# Tuning a minibinder against an Arthrobacter STAS domain-containing protein

The target, a STAS domain-containing protein from Arthrobacter (possibly one domain of it): MSSRLKALVQMDLECSHARIEIRGSVDARNVQALYVVAKRTNAIMPGLDIFLDLKRATVLPEVMEQLLHYAEARQLPTRIDPAQSECRLSVSASAVPAQSPSALALAA

The starting design, a 91-residue minibinder: NKKKKKGKRLRVEDEIEFTEEELRKIEKGEESKDHFFLSIILEILKEAEKKGIDAKDYEEEIEMILSSGKSFDEAYDEILKIFHKFLKKLQ

Co-folded model of the target and the binder:
Amino acid sequence: MSSRLKALVQMDLECSHARIEIRGSVDARNVQALYVVAKRTNAIMPGLDIFLDLKRATVLPEVMEQLLHYAEARQLPTRIDPAQSECRLSVSASAVPAQSPSALALAA
Amino acid sequence: NKKKKKGKRLRVEDEIEFTEEELRKIEKGEESKDHFFLSIILEILKEAEKKGIDAKDYEEEIEMILSSGKSFDEAYDEILKIFHKFLKKLQ
Repeated sequence: MSSRLKALVQMDLECSHARIEIRGSVDARNVQALYVVAKRTNAIMPGLDIFLDLKRATVLPEVMEQLLHYAEARQLPTRIDPAQSECRLSVSASAVPAQSPSALALAA
Repeated sequence: NKKKKKGKRLRVEDEIEFTEEELRKIEKGEESKDHFFLSIILEILKEAEKKGIDAKDYEEEIEMILSSGKSFDEAYDEILKIFHKFLKKLQ
């Protein structure tokens, strides 16, 4: 059973917020789709705060680290956004345990 | 001294599902879901009208561009400019 990648985009223009909820499995290949969605959402309205919601996604640990890196940098990968526009991206991966380096479900 | 009116609350949502073909296009730098983001802009304008914000002229102008036969890149840039004028009107 393959899990298709889905993105739900929610925008609140008064608050200048967008939420991108991801469902499915996110790996090193398909993570590019997340950056594309973020780029296009960012273009709709200047000054958006974009919340990438990964609570219902399965994300590889190294991909999660990559996403957090770009959120801190407030820029998307250069290959996705050559203009390097500011993209205020925050990652919502609730219940990431402080004792665990990964949000993925691992056999404890 | 200046009036400080906040715009009406505008919220829209829509969902994208990516097939393997669309993921391959993204890897090649071809963005296969660009029409989705244009439709989001139209949904925002329609929601504004439901909330009593005058957006009809902007919606009509954007729909004319979408029907014009222009390439996606040309249409997208023009539509964003119109939509950004609408956003400034909300300030």

The binder lays a strand alongside target residues L5 to L13, pairing with them through backbone hydrogen bonds. Its first and second helices and the loop between them cover a target helix that includes A33, V36, V37 and R40. Its fourth helix meets the end of that helix and the following loop, at target A43 to P46.

All structures and binding outcomes here are computed, and none comes from a measurement. Each candidate is compared with the working design, the best one so far. Residues belong to the binder unless labelled as the target's.

## The fourth helix

The first candidate is L80F/L87N. Both leucines sit in the fourth helix, L80 against target A43 and L87 against target M45. The pair underperforms in silico and is dropped. F80 lies against target I44 instead, N87 hardly reaches target M45, and H84 loses its hydrogen bond to the backbone of target I44. A polar amide is probably a poor partner for methionine, though the larger ring at 80 may also contribute.

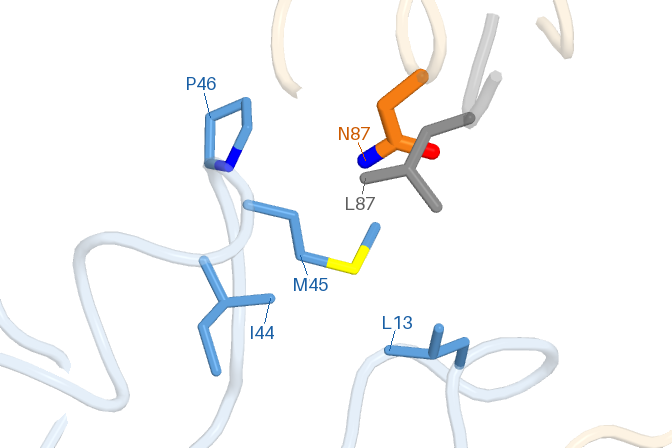
L87N is shown with the old side chain in gray, the new one in orange, and target L13, I44, M45 and P46 in blue. Throughout, dashed lines are the polar contacts of just the one model drawn; only those that persist from model to model count as bonds in the text.

F83Y/L87T changes the ring resting on target I44 and, again, the leucine against target M45. Predicted binding is reduced, so the starting design stays. Y83 still meets target I44, but T87 has no lasting contact, and several contacts shift elsewhere. Both replacements of L87 give up packing with target M45, which suggests a need for a sizeable nonpolar side chain, although neither is tested alone.

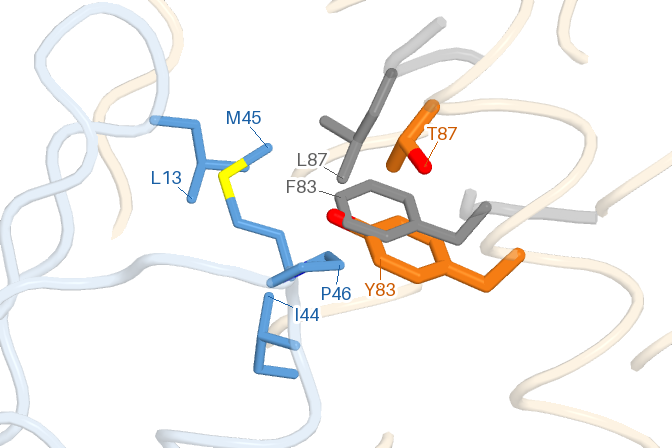
F83Y/L87T is shown beside target L13, I44, M45 and P46.

## The paired strand and the loop before it

K8R replaces a loop lysine that only grazes target E14. The substitution is predicted to be harmless but brings no gain, and it is not kept. Arginine carries the same charge and stays just as marginal to the interface, which probably explains the result.

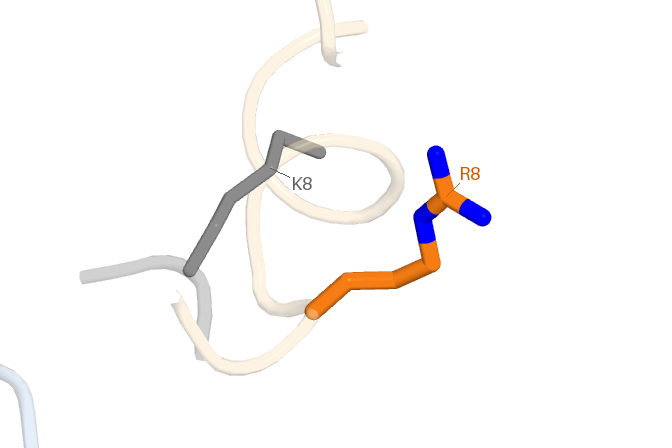
K8R is shown with no target residue near enough to draw.

In the strand, E15I/I16Q alters a glutamate lying against target L8 and an isoleucine whose backbone pairs with target A7. The modelled interaction gets weaker, and the pair is set aside. Both contacts survive, while E17 loses its salt bridge to target R4 and E20 gains one to target R29. Isoleucine favors strand geometry, so its loss at 16 may matter, but the contacts offer no clear cause.

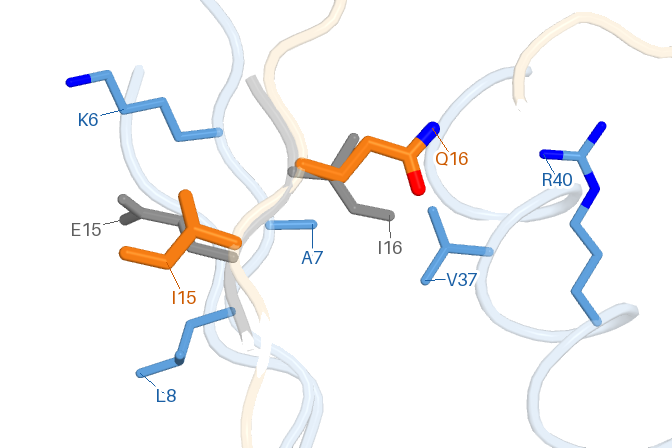
E15I/I16Q is shown with target K6, A7, L8, V37 and R40.

## The face of the target helix

I26W/I40T changes I26, which touches target Q32 and A33 from the first helix, and I40, which touches target V9 from the second. This candidate underperforms by a wide margin in silico and is discarded. W26 now meets target A33 and V36, T40 trades target V9 for target I44, and F37 loses target V37 and T41. The bulky indole may displace the helices, or the small polar threonine may leave a hydrophobic patch poorly covered.

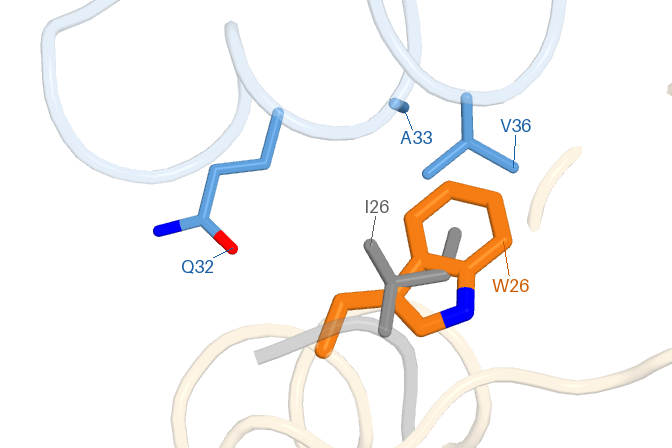
I26W is shown against target Q32, A33 and V36.

F37N replaces a second-helix ring that spans target V37, R40 and T41. It is predicted to diminish binding, so F37 stays. N37 touches target R40 and hydrogen-bonds to its backbone, but reaches neither of the other two residues, while neighboring F36 picks up target V37 and R40. This single substitution suggests that a new hydrogen bond cannot repay the loss of broad nonpolar coverage.

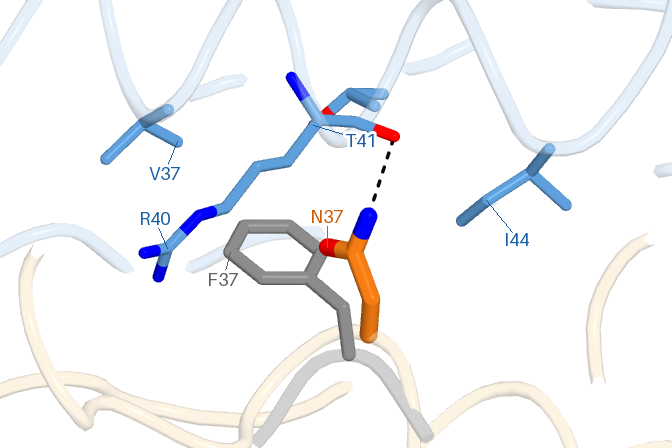
F37N is shown with target V37, R40, T41 and I44.

One turn earlier, D34A removes an aspartate that forms a salt bridge with target R40. Predicted binding is essentially unchanged, and D34 is retained. The alanine scarcely reaches the arginine, so this bridge appears dispensable, perhaps because E31 also pairs with target R40.

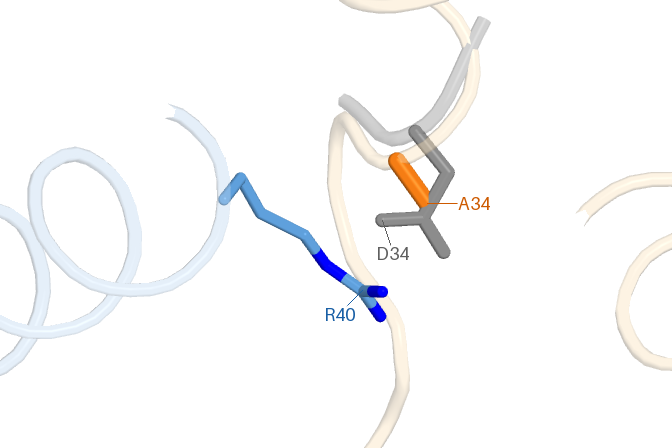
D34A is shown beside target R40.

## Along the strand and its flanks

R11Y/I16T changes two strand residues: R11, which lies against target D12 and forms a salt bridge with it, and I16, the backbone partner of target A7. The combination is predicted to be harmful and is not adopted. Y11 spreads over target Q10, M11 and D12 and hydrogen-bonds to target Q10, while T16 keeps the backbone pairing. The lost charge pair may outweigh the added contacts, or a polar residue at 16 may again be a liability.

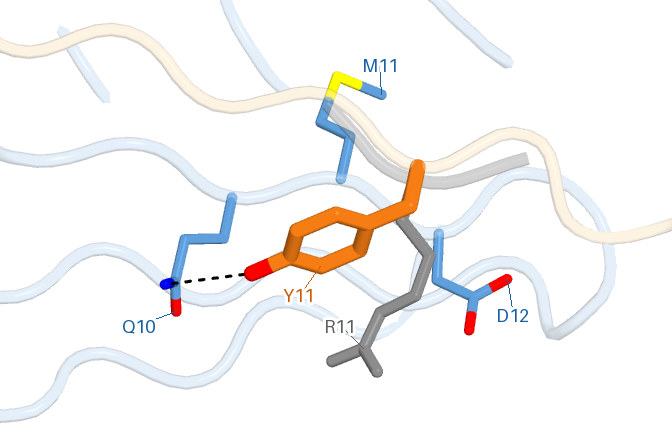
R11Y is shown with target Q10, M11 and D12.

Next comes F18I/I44L. Just past the strand, F18 pairs with the backbone of target L5 and nestles among target L5, A33 and V37. The binder's I44, in the second helix, touches target L13. The candidate outperforms the start in silico and becomes the working design.

I18 keeps the backbone bond and its contacts with target L5 and A33 but lets go of target V37, and L44 still touches target L13. Elsewhere, E20 gains a salt bridge to target R29, and L23 settles against the same arginine. A smaller residue at 18 may help the first helix seat itself, though either substitution could be responsible.

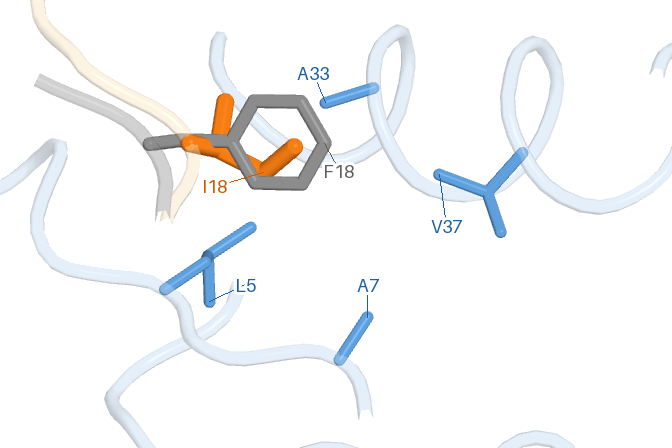
F18I is shown among target L5, A7, A33 and V37.

E13K/S32A replaces a strand glutamate that hydrogen-bonds to target Q10 and a loop serine with a backbone hydrogen bond to target R40. The modelled interaction holds steady, and the pair is not carried forward. K13 lies across target L8 and Q10 without the hydrogen bond, and A32 makes no persistent contact. Either these bonds matter little here or the two substitutions offset each other.

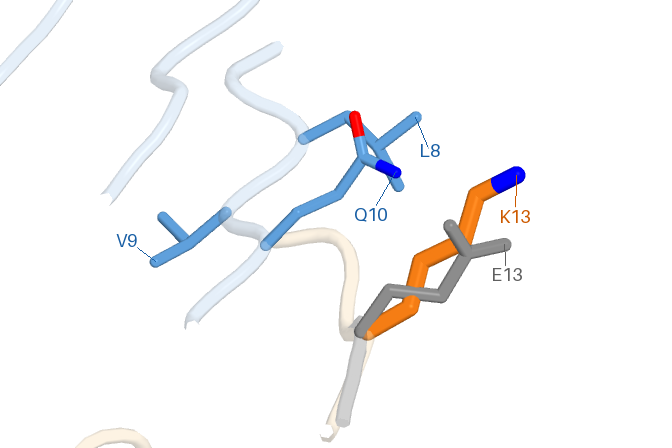
E13K is shown beside target L8, V9 and Q10.

E15F/E17I makes two strand glutamates hydrophobic. Both touch target K6, and E15 also touches target L8. Predicted binding is reduced, so the glutamates stay. F15 keeps only target L8 and I17 merely brushes target L5 and K6, although I16 gains target V37. Acidic side chains may suit this positively charged stretch of the target, and removing both could be too much.

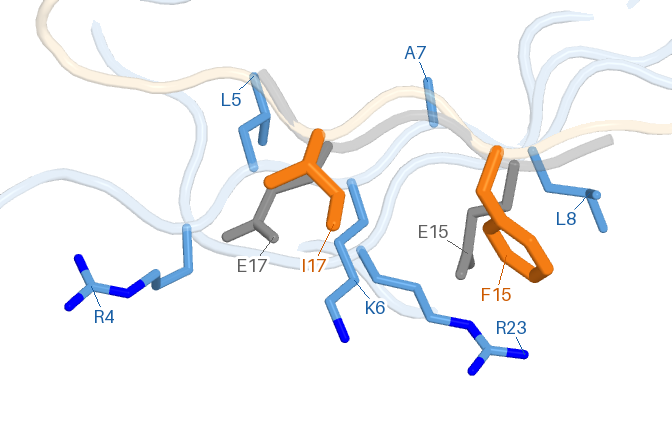
E15F/E17I is shown with target R4 through L8 and target R23.

V12L/I18Y enlarges V12, the backbone partner of target M11, and I18, which sits against target L5 and A33. The result underperforms the working design in silico and is dropped. Both backbone pairings persist, but the Y18 side chain exchanges target L5 for target V37, and L23 loses target R29. This echoes the arrangement with phenylalanine and hints that a ring at 18 hinders the first helix, though V12L may share the blame.

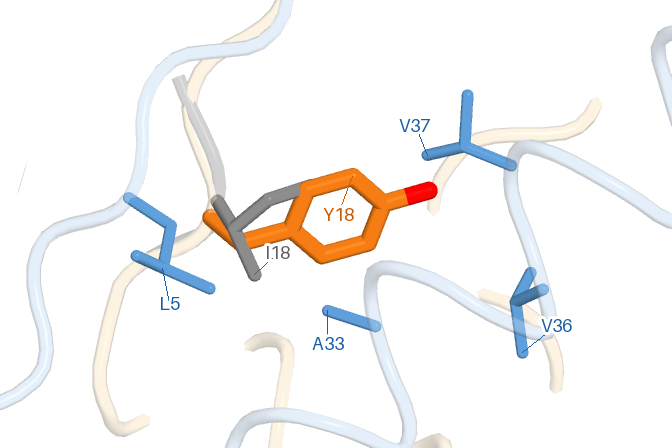
I18Y is shown with target L5, A33, V36 and V37.

R11P/E31P replaces two residues that form salt bridges, R11 with target D12 and the loop residue E31 with target K39 and R40. The modelled interaction gets weaker, and neither proline is kept. Those bridges vanish, leaving P11 against target D12 and P31 without a stable partner. L10 also loses its backbone pairing with target L13. Proline restricts the backbone and lacks an amide hydrogen, so it plausibly distorts this end of the strand.

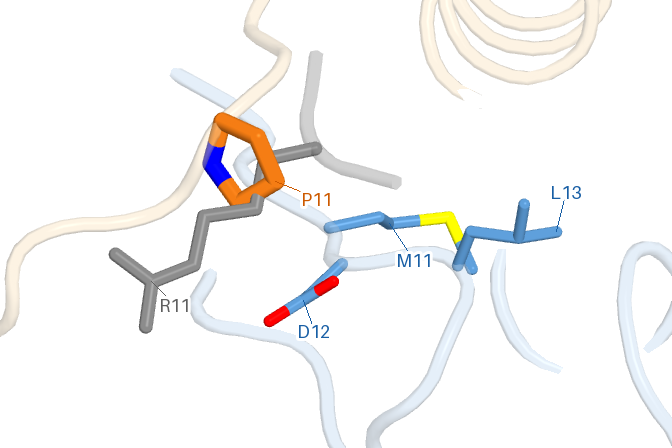
R11P is shown beside target M11, D12 and L13.

E20D/L44W shortens the first-helix glutamate paired with target R29 and enlarges the leucine against target L13. It is predicted to diminish binding sharply and is discarded. D20 preserves the salt bridge, and W44 reaches target M11, L13 and M45, so the contacts alone do not explain the drop. Tryptophan may crowd a space that accommodates leucine or isoleucine, since touching more residues need not mean fitting better.

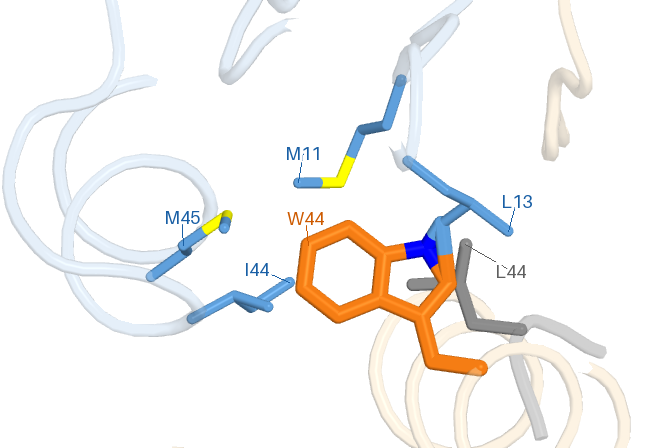
L44W is shown among target M11, L13, I44 and M45.

## The loop between the helices and the strand's end

K2R/K33I changes K2, which has no regular contact with the target, and K33, a loop residue leaning on target R40. Predicted binding is improved, and both substitutions enter the working design. R2 remains unengaged, whereas I33 covers target V36, V37 and R40. I41 and L80 also gain contact with target I44, while E31 loses its bridge to target K39. K33I is the likelier contributor, though it is not isolated: it removes a positive charge beside an arginine and offers a nonpolar surface to two valines.

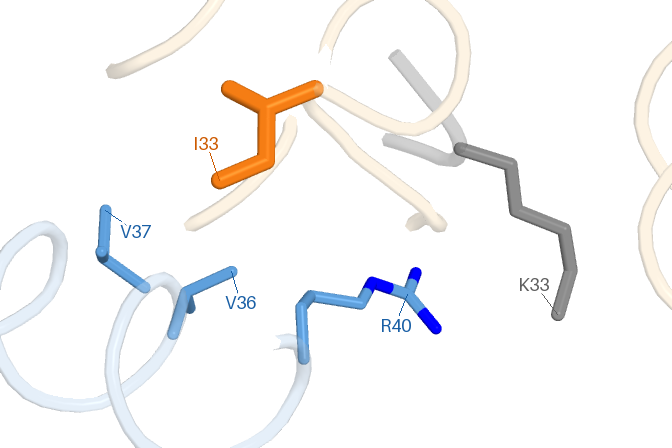
K33I is shown with target V36, V37 and R40, with the old binder laid onto the new pose.

E17M replaces the strand glutamate that rests against target K6. It is predicted to be harmless, with no clear benefit, so E17 remains. M17 lies along target R4 and K6. A long, flexible side chain can apparently stand in for the acid here, perhaps by contacting the hydrocarbon stems of those basic residues.

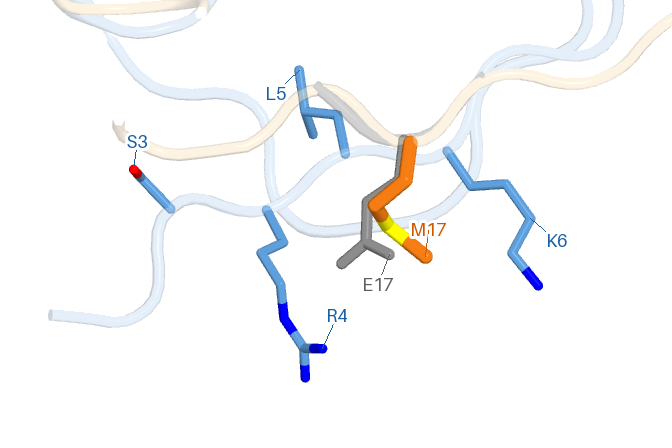
E17M is shown with target S3, R4, L5 and K6.

S32A now appears alone, at a loop serine that only skims target V36 and R40 in the working design. It is predicted to boost binding and is kept. A32 makes a backbone hydrogen bond to target R40, while D34 loses its salt bridge to that residue. Because a methyl group cannot hydrogen-bond, the gain may come from a change in loop shape. The same substitution gave no gain alongside E13K and before K2R/K33I, so its value seems to depend on context.

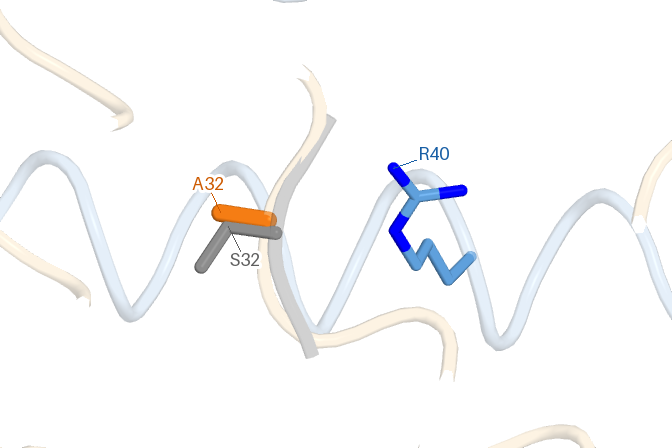
S32A is shown beside target R40.

## What this target wants from a binder

The best design overall carries K2R/F18I/S32A/K33I/I44L. It far outperforms the start in silico, and its interface is predicted with confidence.

Its sequence is: NRKKKKGKRLRVEDEIEITEEELRKIEKGEEAIDHFFLSIILELLKEAEKKGIDAKDYEEEIEMILSSGKSFDEAYDEILKIFHKFLKKLQ

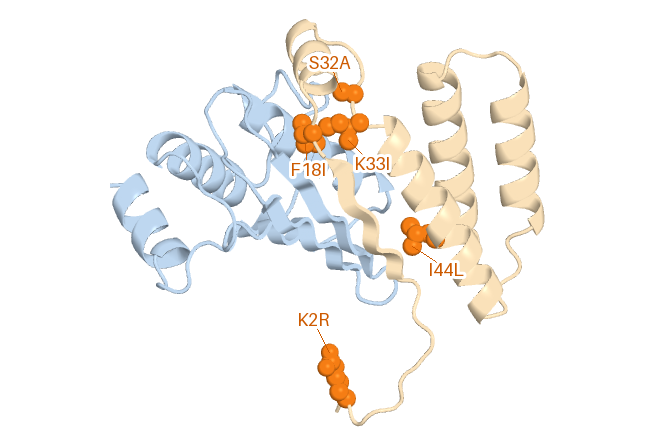
The final complex is shown with the target in pale blue, the binder in pale orange, and side chains that differ from the start as orange spheres.

The predictions favor unbroken backbone pairing between binder positions 10 to 18 and target L5 to L13. Along it, they favor arginine at 11 for target D12, glutamate at 15 and isoleucine at 16. Medium-sized aliphatic residues suit position 18, against target L5 and A33, and position 44, against target L13.

Over the target helix, the models favor nonpolar coverage: isoleucine at 26 and 33, phenylalanine at 37, and alanine at 32 in the final loop context. Isoleucine at 40 covers target V9, and leucine at 87 covers target M45. Glutamates at 20 and 31 pair with target R29 and R40, whereas the salt bridge from 34 appears optional.

The predictions argue against asparagine at 37. Less certainly, because these substitutions come in pairs, they also argue against tryptophan at 26 or 44, aromatic rings at 18, proline at 11 or 31, and polar residues at 16, 40 or 87.